Interviewer: The surface this nanobody covers, on a DUF3168 domain-containing protein from Cryobacterium, takes in the end of a helix, neighbouring strands and a proline-rich loop.

The target sequence is: MTAREQLVTALTAVIPRTWKLVPYQDNLDTLDRVTLVLKQSTISKAPAAPQGAHIVSYLLTLVTPETDAQKAELALDALVDELLFMLDGITWLTWDTATKVQFSDSNMAYDITVEALTRKAK

The starting nanobody is: EVQLQASGGGFVQPGGSLRLSCAASGATSNVLLMGWFRQAPGKEREFVSAITGNRYPAHYYADSVKGRFTISRDNSKNTVYLQMNSLRAEDTATYYCAWRISSYSSGGKFYWGQGTQVTVSS

The two are predicted to dock like this:
């Protein structure tokens, strides 16, 4: 199981079922619910990792369907707090930064960088 | 700036035990990973053990120490520990702690302690 597949499985287990998980960087036309997009950013060899492992960094983009700027900002602050708490429960995953961004003309988001040691399946 | 102080090394007979400590001072708000490395004279530095910085951490061990060494942490003291049991002559090395810490302006970065000597000899 790849690091991406492990992350998708872990995220699916912890996020609300009302959220949409997009496990690839893809073009999103419309948003009707809170959406979490997973993008891979870097792979690096980790001096602290066990043999046969790398540090992989991913970008999670948490998007609100809310288009009113003030309402979107308030919704995102609450949603990111929930997400960061859930991520903290995934033992092999750590989050690095969370930054508010404009996702599209209509939608705001948080970009969250996370990193993991890749682990080989036993 | 983050400073790491490793301690707890010494001389021990084969089969003996030692407990290493690594205390961090400075800005440690986003700790991603805390770990131990070792370097014997004439050899390259090698990975020993690591623990993730999240609330429910994962624990990692090199194959050569698995079952004999235990990594743990005390967040209230900003300290990581390595309990080393059933020590062997090949465990003789300088042991370095390293913490992977991130900031808003950069991704994760490794900070290194000075090292503590462990000598296993009959």
């Amino acid at each position: 199981m790849t690091a991406r597949e492990q992350l998708v499985t872990a995220l699916t287990a912890v996020i609300p079922r009302t959220w949409k998980l997009v496990p690839y960087q893809d073009n999103l036309d419309t948003l009707d619910r809170v959406t979490l997009v997973l993008k891979q950013s870097t792979i690096s060899k980790a001096p602290a990792a066990p043999q046969g492992a790398h540090i992989v960094s991913y970008l999670l983009t948490l998007v609100t369907p809310e288009t009113d700027a003030q309402k979107a900002e308030l919704a995102l602050d609450a949603l990111v707090d929930e997400l960061l708490f859930m991520l903290d429960g995934i033992t092999w995953l750590t989050w690095d930064t969370a930054t508010k961004v404009q996702f599209s003309d209509s939608n705001m988001a948080y970009d969250i960088t996370v990193e993991a040691l890749t682990r080989k399946a036993k | 700036e983050v400073q790491l102080q490793a301690s707890g090394g010494g001389f021990v007979q084969p089969g003996g035990s030692l407990r290493l400590s690594c205390a961090a001072s400075g800005a440690t708000s986003n700790v991603l990973l805390m770990g131990w490395f070792r370097q014997a004279p004439g050899k390259e530095r090698e990975f020993v053990s690591a623990i993730t910085g999240n609330r429910y951490p994962a624990h990692y061990y090199a194959d050569s120490v698995k079952g004999r060494f235990t990594i743990s942490r005390d967040n209230s003291k900003n300290t990581v520990y390595l309990q080393m049991n059933s020590l062997r002559a090949e465990d003789t090395a300088t042991y370095y702690c390293a913490w992977r810490i991130s900031s808003y302006s950069s991704g994760g970065k490794f900070y290194w302690g000075q090292g503590t000597q462990v000598t296993v000899s009959s």

Numbering each chain sequentially, without an antibody scheme, how do they meet?

Designer: The binder's CDR2 lies along target residues 85 to 94, CDR1 and CDR3 reach the target's Asp96 and Glu115, and framework phenylalanines cover the loop around target Pro47. Every structure and outcome here is computed, not measured.

Interviewer: Would Leu32Ile help or hurt the interaction?

Designer: Hurt, by prediction. Leu32 in CDR1 rests against target Glu115, and the mutant has no reliable pose. Branching closer to the backbone may fit this spot poorly.

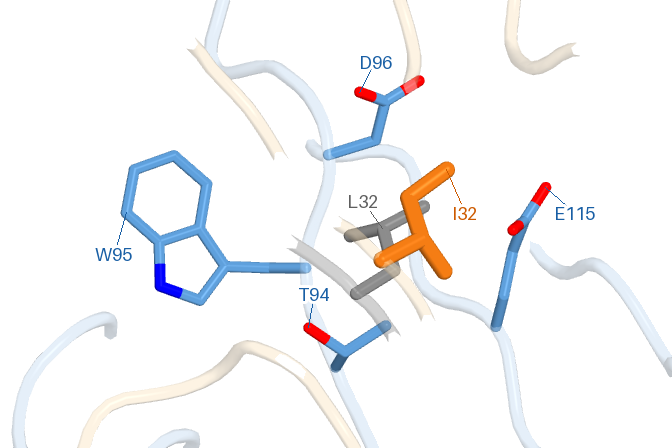
Leu32Ile near target Thr94, Asp96 and Glu115, with the old side chain gray, the new one orange and target residues blue. Each close-up shows one of several predicted models, with close polar atoms joined by dashes; the text goes by what most predictions agree on, which may be fewer bonds.

Interviewer: How does Thr52Ile+Ser103Arg alter the interaction?

Designer: It is predicted to weaken. Binder Thr52 hydrogen-bonds to the backbone of target Thr91, while binder Ser103 has no lasting contact. Isoleucine lacks the hydroxyl for that bond, but the mutant's placement is uncertain, and either replacement could be responsible.

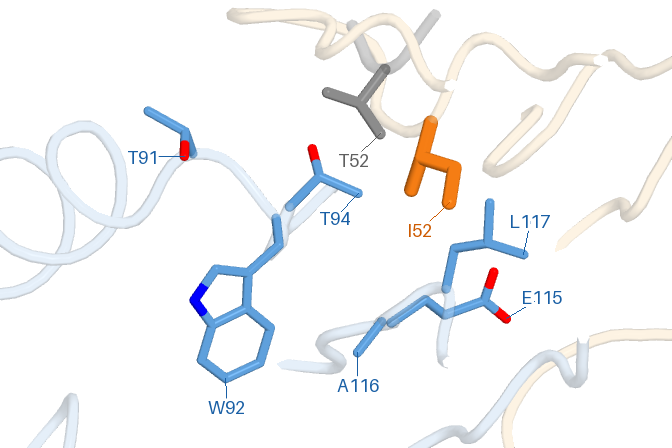
Thr52Ile beside target Thr91, Trp92 and Thr94.

Interviewer: Is Ser102Arg predicted to be the better binder?

Designer: No, worse. Ser102 in CDR3 hydrogen-bonds to target Asp96. Arginine could in principle pair with that acid, yet no convincing complex emerges, so it may be too long here.

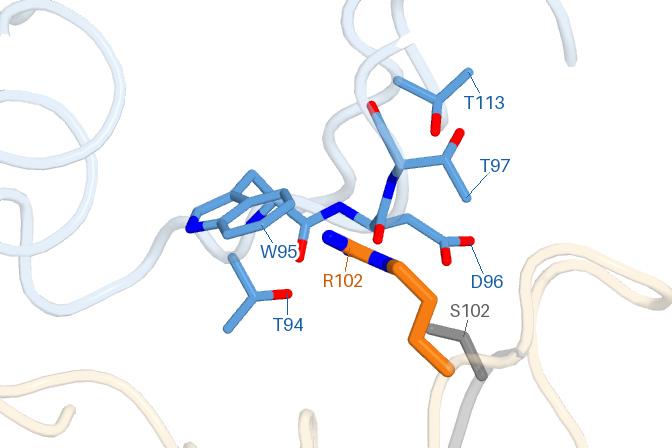
Ser102Arg laid onto the earlier pose, near target Asp96 and Thr97.

Interviewer: With Asn30Ser+Arg55Val, would the binder hold on more firmly?

Designer: No, less firmly in the prediction, with no dependable pose. Binder Asn30 bonds to the backbone of target Asp96, and binder Arg55 bonds to the target's Phe85 backbone and forms a salt bridge with its Asp88. Serine shortens the reach and valine removes the charge, and either might matter.

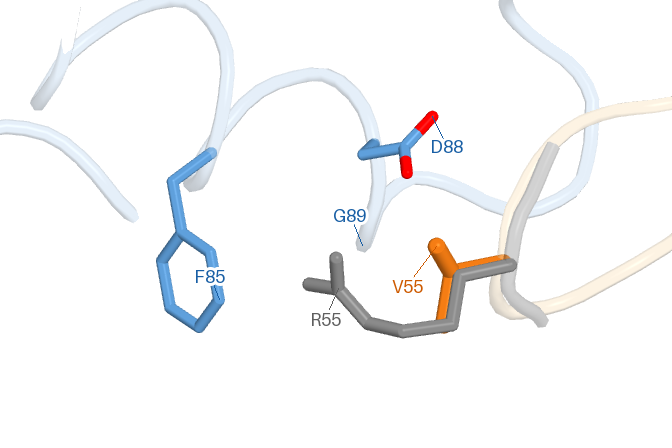
Arg55Val laid onto the earlier pose, near target Phe85 and Asp88.

Interviewer: Is binding diminished in Thr52Gln+Phe110Ile?

Designer: Yes, predicted binding falls, so the starting sequence remains the working design. The mutant cannot be placed reliably. Glutamine may overshoot the bond to target Thr91, or isoleucine may cover target Pro47 less well than the binder's Phe110 ring does.

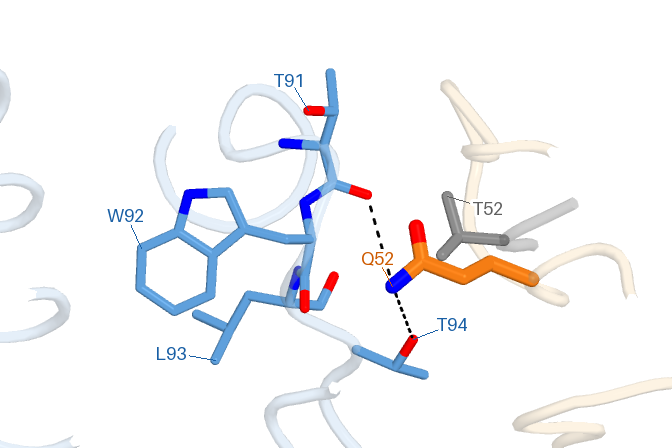
Thr52Gln beside target Thr91, Trp92 and Leu93.

Interviewer: Should Thr28Ile+Tyr56Asn be considered a downgrade?

Designer: No, a predicted upgrade, and it becomes the working design. Binder position 28 has no stable contact before or after. In CDR2, Tyr56 only grazes the target, whereas Asn56 makes a backbone-to-backbone hydrogen bond with target Asp88, bonds to the Gly89 backbone and sits against Gly89 and Thr91. The backbone of binder Arg55 also gains a bond to Asp88. The smaller residue plausibly lets the loop settle against the helix end, though neither replacement is tested alone.

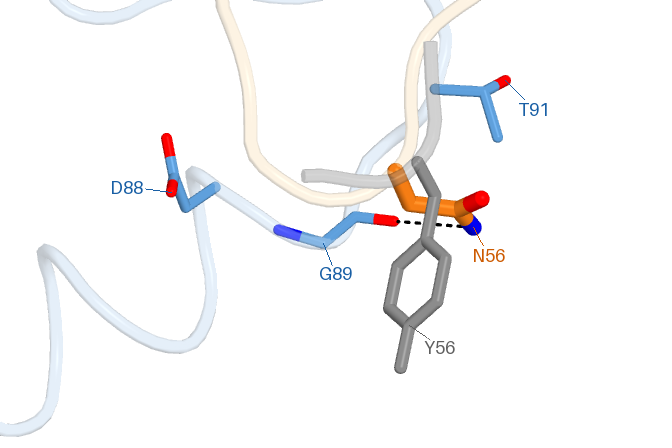
Tyr56Asn beside target Asp88, Gly89 and Thr91.

Interviewer: Would adding Leu32Phe help or hurt?

Designer: It is expected to hurt. Leucine contacts target Asp96 and Glu115, while the ring spreads over target Ile55, Leu93, Thr94 and Glu115 through Leu117. The pose shifts, and despite some gains elsewhere, binder Asn30 loses its bond to the target's Trp95 backbone and binder Asn54 loses packing against target Asp88 and Thr94. The extra bulk seems to unseat its neighbours.

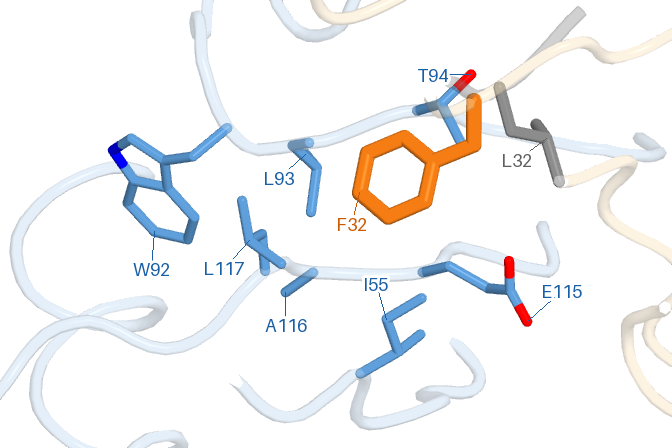
Leu32Phe among target Ile55, Thr94, Glu115 and Leu117.

Interviewer: What does Thr52Leu do to the interaction?

Designer: It greatly diminishes it in the prediction, leaving no trustworthy pose. Leucine's side chain cannot replace threonine's hydrogen bond to the target's Thr91 backbone, a likely cause.

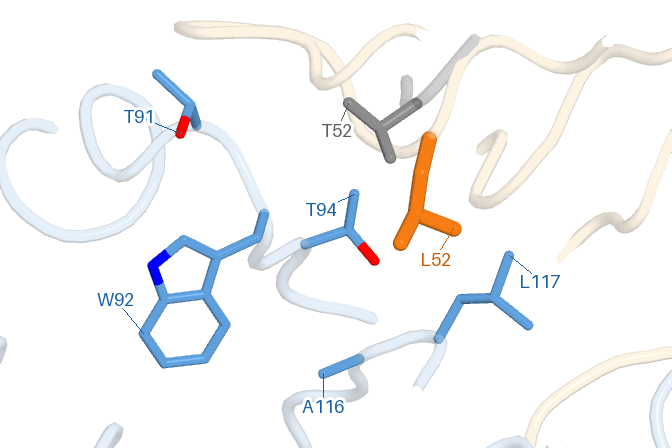
Thr52Leu laid onto the earlier pose, near target Thr91 and Trp92.

Interviewer: Is Gly108Gln predicted to bind better?

Designer: No, far worse. Gly108 in CDR3 only brushes target Asp96 and Glu115, and the mutant finds no clear placement. There may be no room for a side chain, or the loop may need glycine's flexibility.

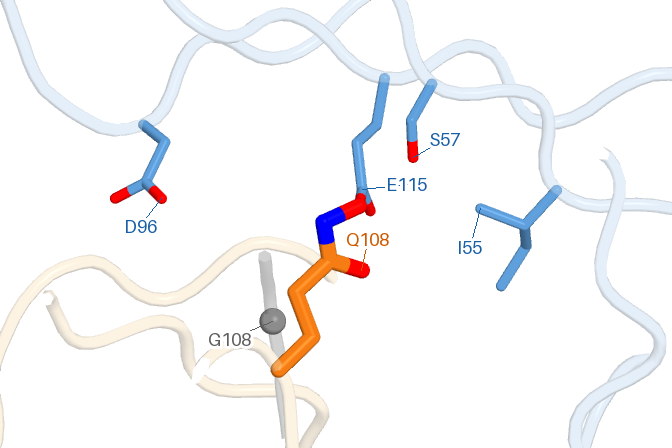
Gly108Gln near target Ile55, Asp96 and Glu115.

Interviewer: Would Asn54His+Phe110Ile give a firmer hold?

Designer: No, a much weaker predicted hold, with the pose unresolved. Binder Asn54 bonds to the target backbone at Asp88, Ile90, Thr91 and Leu93, and binder Phe110 lies against target Pro47 and Ile55. Disturbing either the polar network or the ring's packing could explain it.

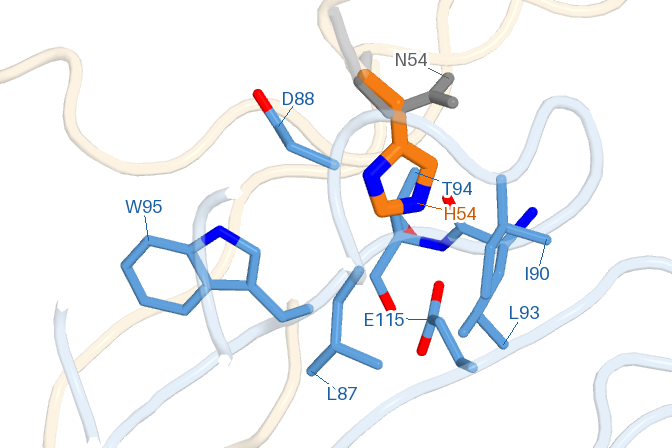
Asn54His laid onto the earlier pose, near target Asp88, Ile90 and Leu93.

Interviewer: Is binding diminished in Thr52Asn?

Designer: No, predicted binding is greatly enhanced, and this becomes the working design. Asparagine keeps the bond to the target's Thr91 backbone. Binder Asn54 trades packing on target Thr94 for Thr91, binder Asn56 gains a bond to the target's Asp88 backbone, and binder Arg55 lets go of target Phe85. CDR2 may sit better, but these modest changes do not fully explain so large a gain.

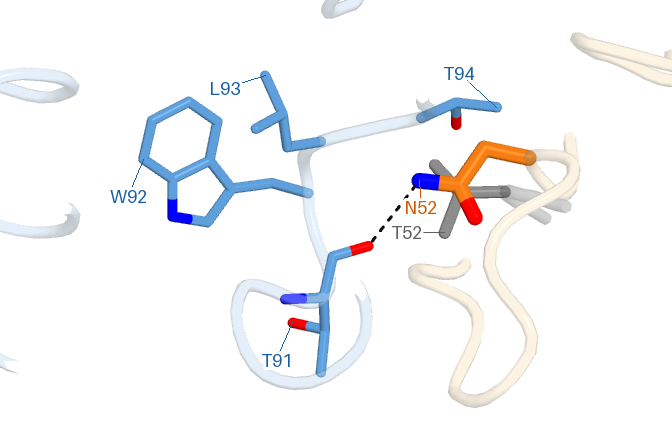
Thr52Asn beside target Thr91, Trp92 and Thr94.

Interviewer: Does Asn30Asp+Arg55Lys count as a downgrade from that?

Designer: Yes, a large predicted one, without a credible pose. Binder Asn30 bonds to the target backbone at Trp95 and Asp96, and binder Arg55 leans on target Asp88. Aspartate loses the amide donor and brings negative charge near an acid, which may be costly, though lysine could contribute.

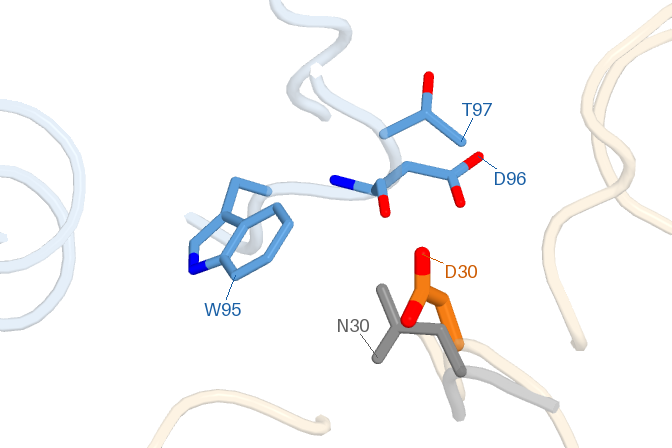
Asn30Asp laid onto the earlier pose, near target Trp95 and Asp96.

Interviewer: Does Asn52Met help or hurt?

Designer: It hurts badly, as modelled. Methionine exchanges the bond to target Thr91 for packing against Thr94, Glu115 and Ala116. Binder Arg55 regains target Phe85, but binder Asn54 loses its bonds to the target backbone at Asp88 and Ile90, bonding to the Asp88 side chain instead. Added packing apparently cannot replace those backbone bonds.

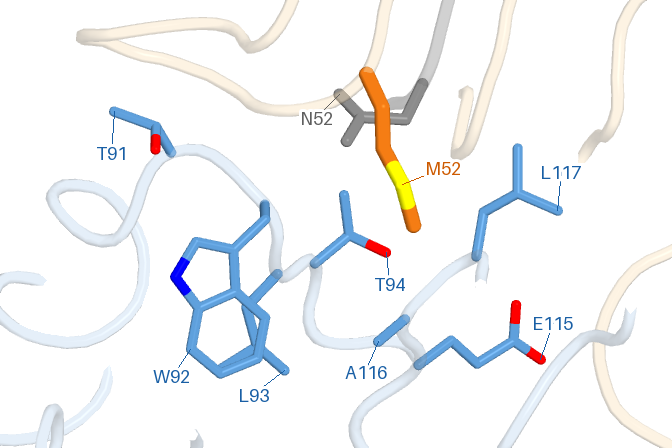
Asn52Met among target Thr91, Thr94, Glu115 and Ala116.

Interviewer: How does Leu32Phe+Asn54His change the interaction?

Designer: It is predicted to weaken sharply. Phenylalanine keeps target Asp96 and Glu115 but loses Thr94, and histidine bonds to the target backbone at Leu87 in place of Leu93. Binder Asn56 and Ala58 lose bonds to the backbone of target Asp88 and Thr91, respectively. The larger rings may together disturb CDR2.

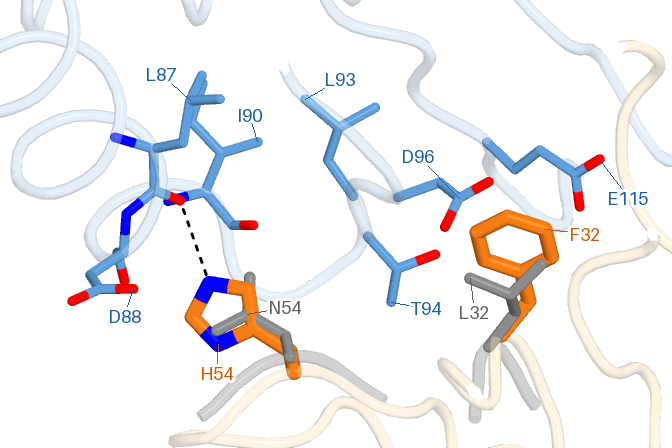
Leu32Phe+Asn54His near target Leu87, Asp88, Asp96 and Glu115.

Interviewer: Is Leu32Ile+Gly53Ser the better predicted binder?

Designer: No, far worse. Isoleucine touches the same target residues as leucine, and binder position 53 still only skims target Thr94. Some CDR2 packing rearranges and binder Asn56 loses its bond to target Asp88, but the contacts hardly explain such a drop.

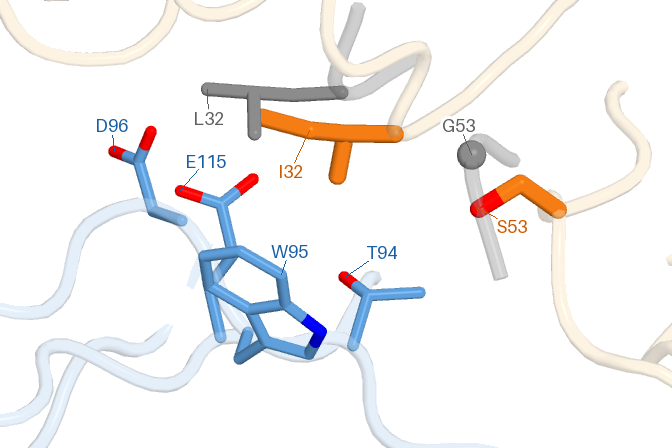
Leu32Ile+Gly53Ser near target Thr94, Asp96 and Glu115.

Interviewer: With Leu32Gly, would the binder grip more firmly?

Designer: No, far less firmly, by prediction. Leucine covers target Thr94, Asp96 and Glu115, while glycine scarcely reaches Thr94. Binder Asn52 and Gly108 pick up contacts, but Asn56 again loses its bond to target Asp88. Removing the side chain probably leaves a gap.

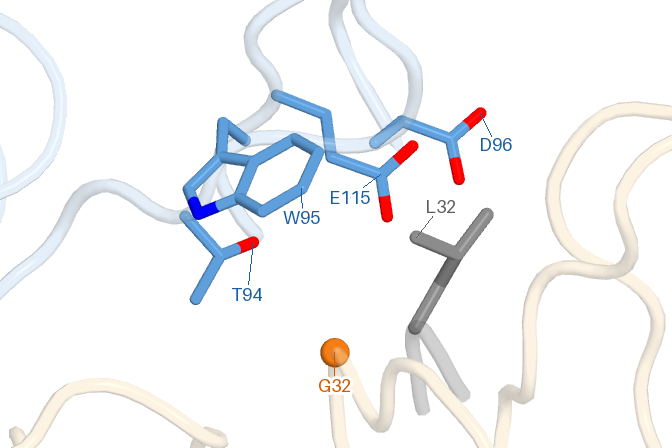
Leu32Gly near target Thr94, Asp96 and Glu115.

Interviewer: Is binding diminished in Asn52Leu+Phe110Ile?

Designer: Yes, severely in the prediction. Leucine rests on target Trp92 and Thr94 without the Thr91 bond, and isoleucine leaves target Pro47 and Ile55, just grazing Ala48. The pose shifts, and binder Asn54 loses its bond to the target's Asp88 backbone. Both replacements may contribute.

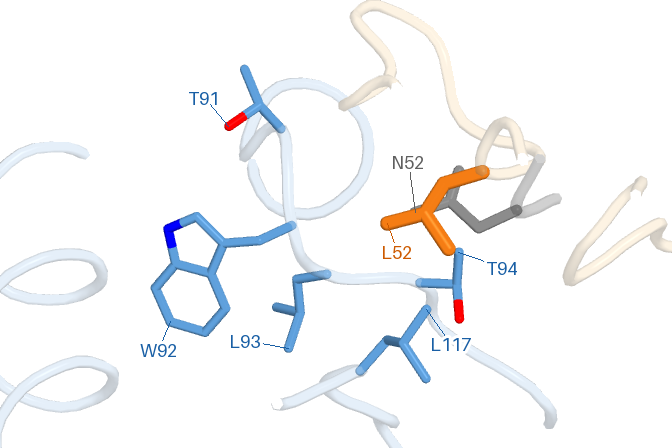
Asn52Leu beside target Thr91, Trp92 and Thr94.

Interviewer: Which design comes out best overall?

Designer: The one carrying Thr28Ile+Thr52Asn+Tyr56Asn, predicted to bind far better than the start, with a confidently modelled interface.

Its sequence is: EVQLQASGGGFVQPGGSLRLSCAASGAISNVLLMGWFRQAPGKEREFVSAINGNRNPAHYYADSVKGRFTISRDNSKNTVYLQMNSLRAEDTATYYCAWRISSYSSGGKFYWGQGTQVTVSS

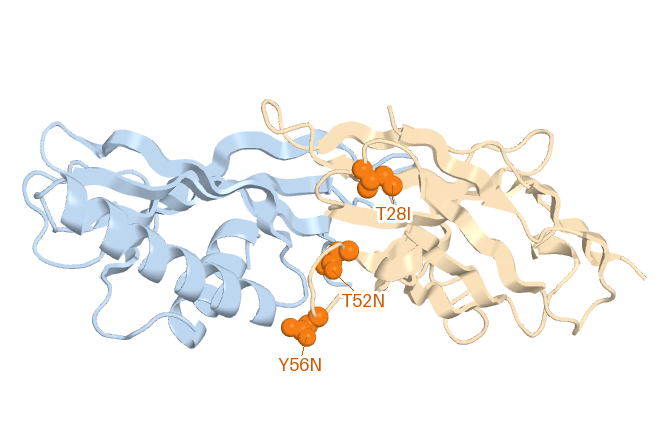
The final complex, with the target pale blue, the binder pale orange and the side chains changed from the start as orange spheres.

Interviewer: What does this target want from a binder?

Designer: The predictions favor short polar side chains in CDR2 that bond to the target's exposed backbone from Asp88 to Leu93. That means asparagine at binder positions 52, 54 and 56, with the clearest evidence at 52. Against the strands they favor Leu32 over isoleucine, phenylalanine or glycine, along with small Ser102 and Gly108.

The favored binder also keeps Asn30 on the target backbone, Arg55 against target Asp88 and Phe110 over target Pro47 and Ile55, though these are only changed alongside other replacements. Its Arg100 salt bridge to target Glu115 and its framework aromatics on the proline-rich loop go untested. The predictions argue against hydrophobic or long side chains at binder position 52, bulk at 102 or 108, and extra packing that costs hydrogen bonds to the target's backbone.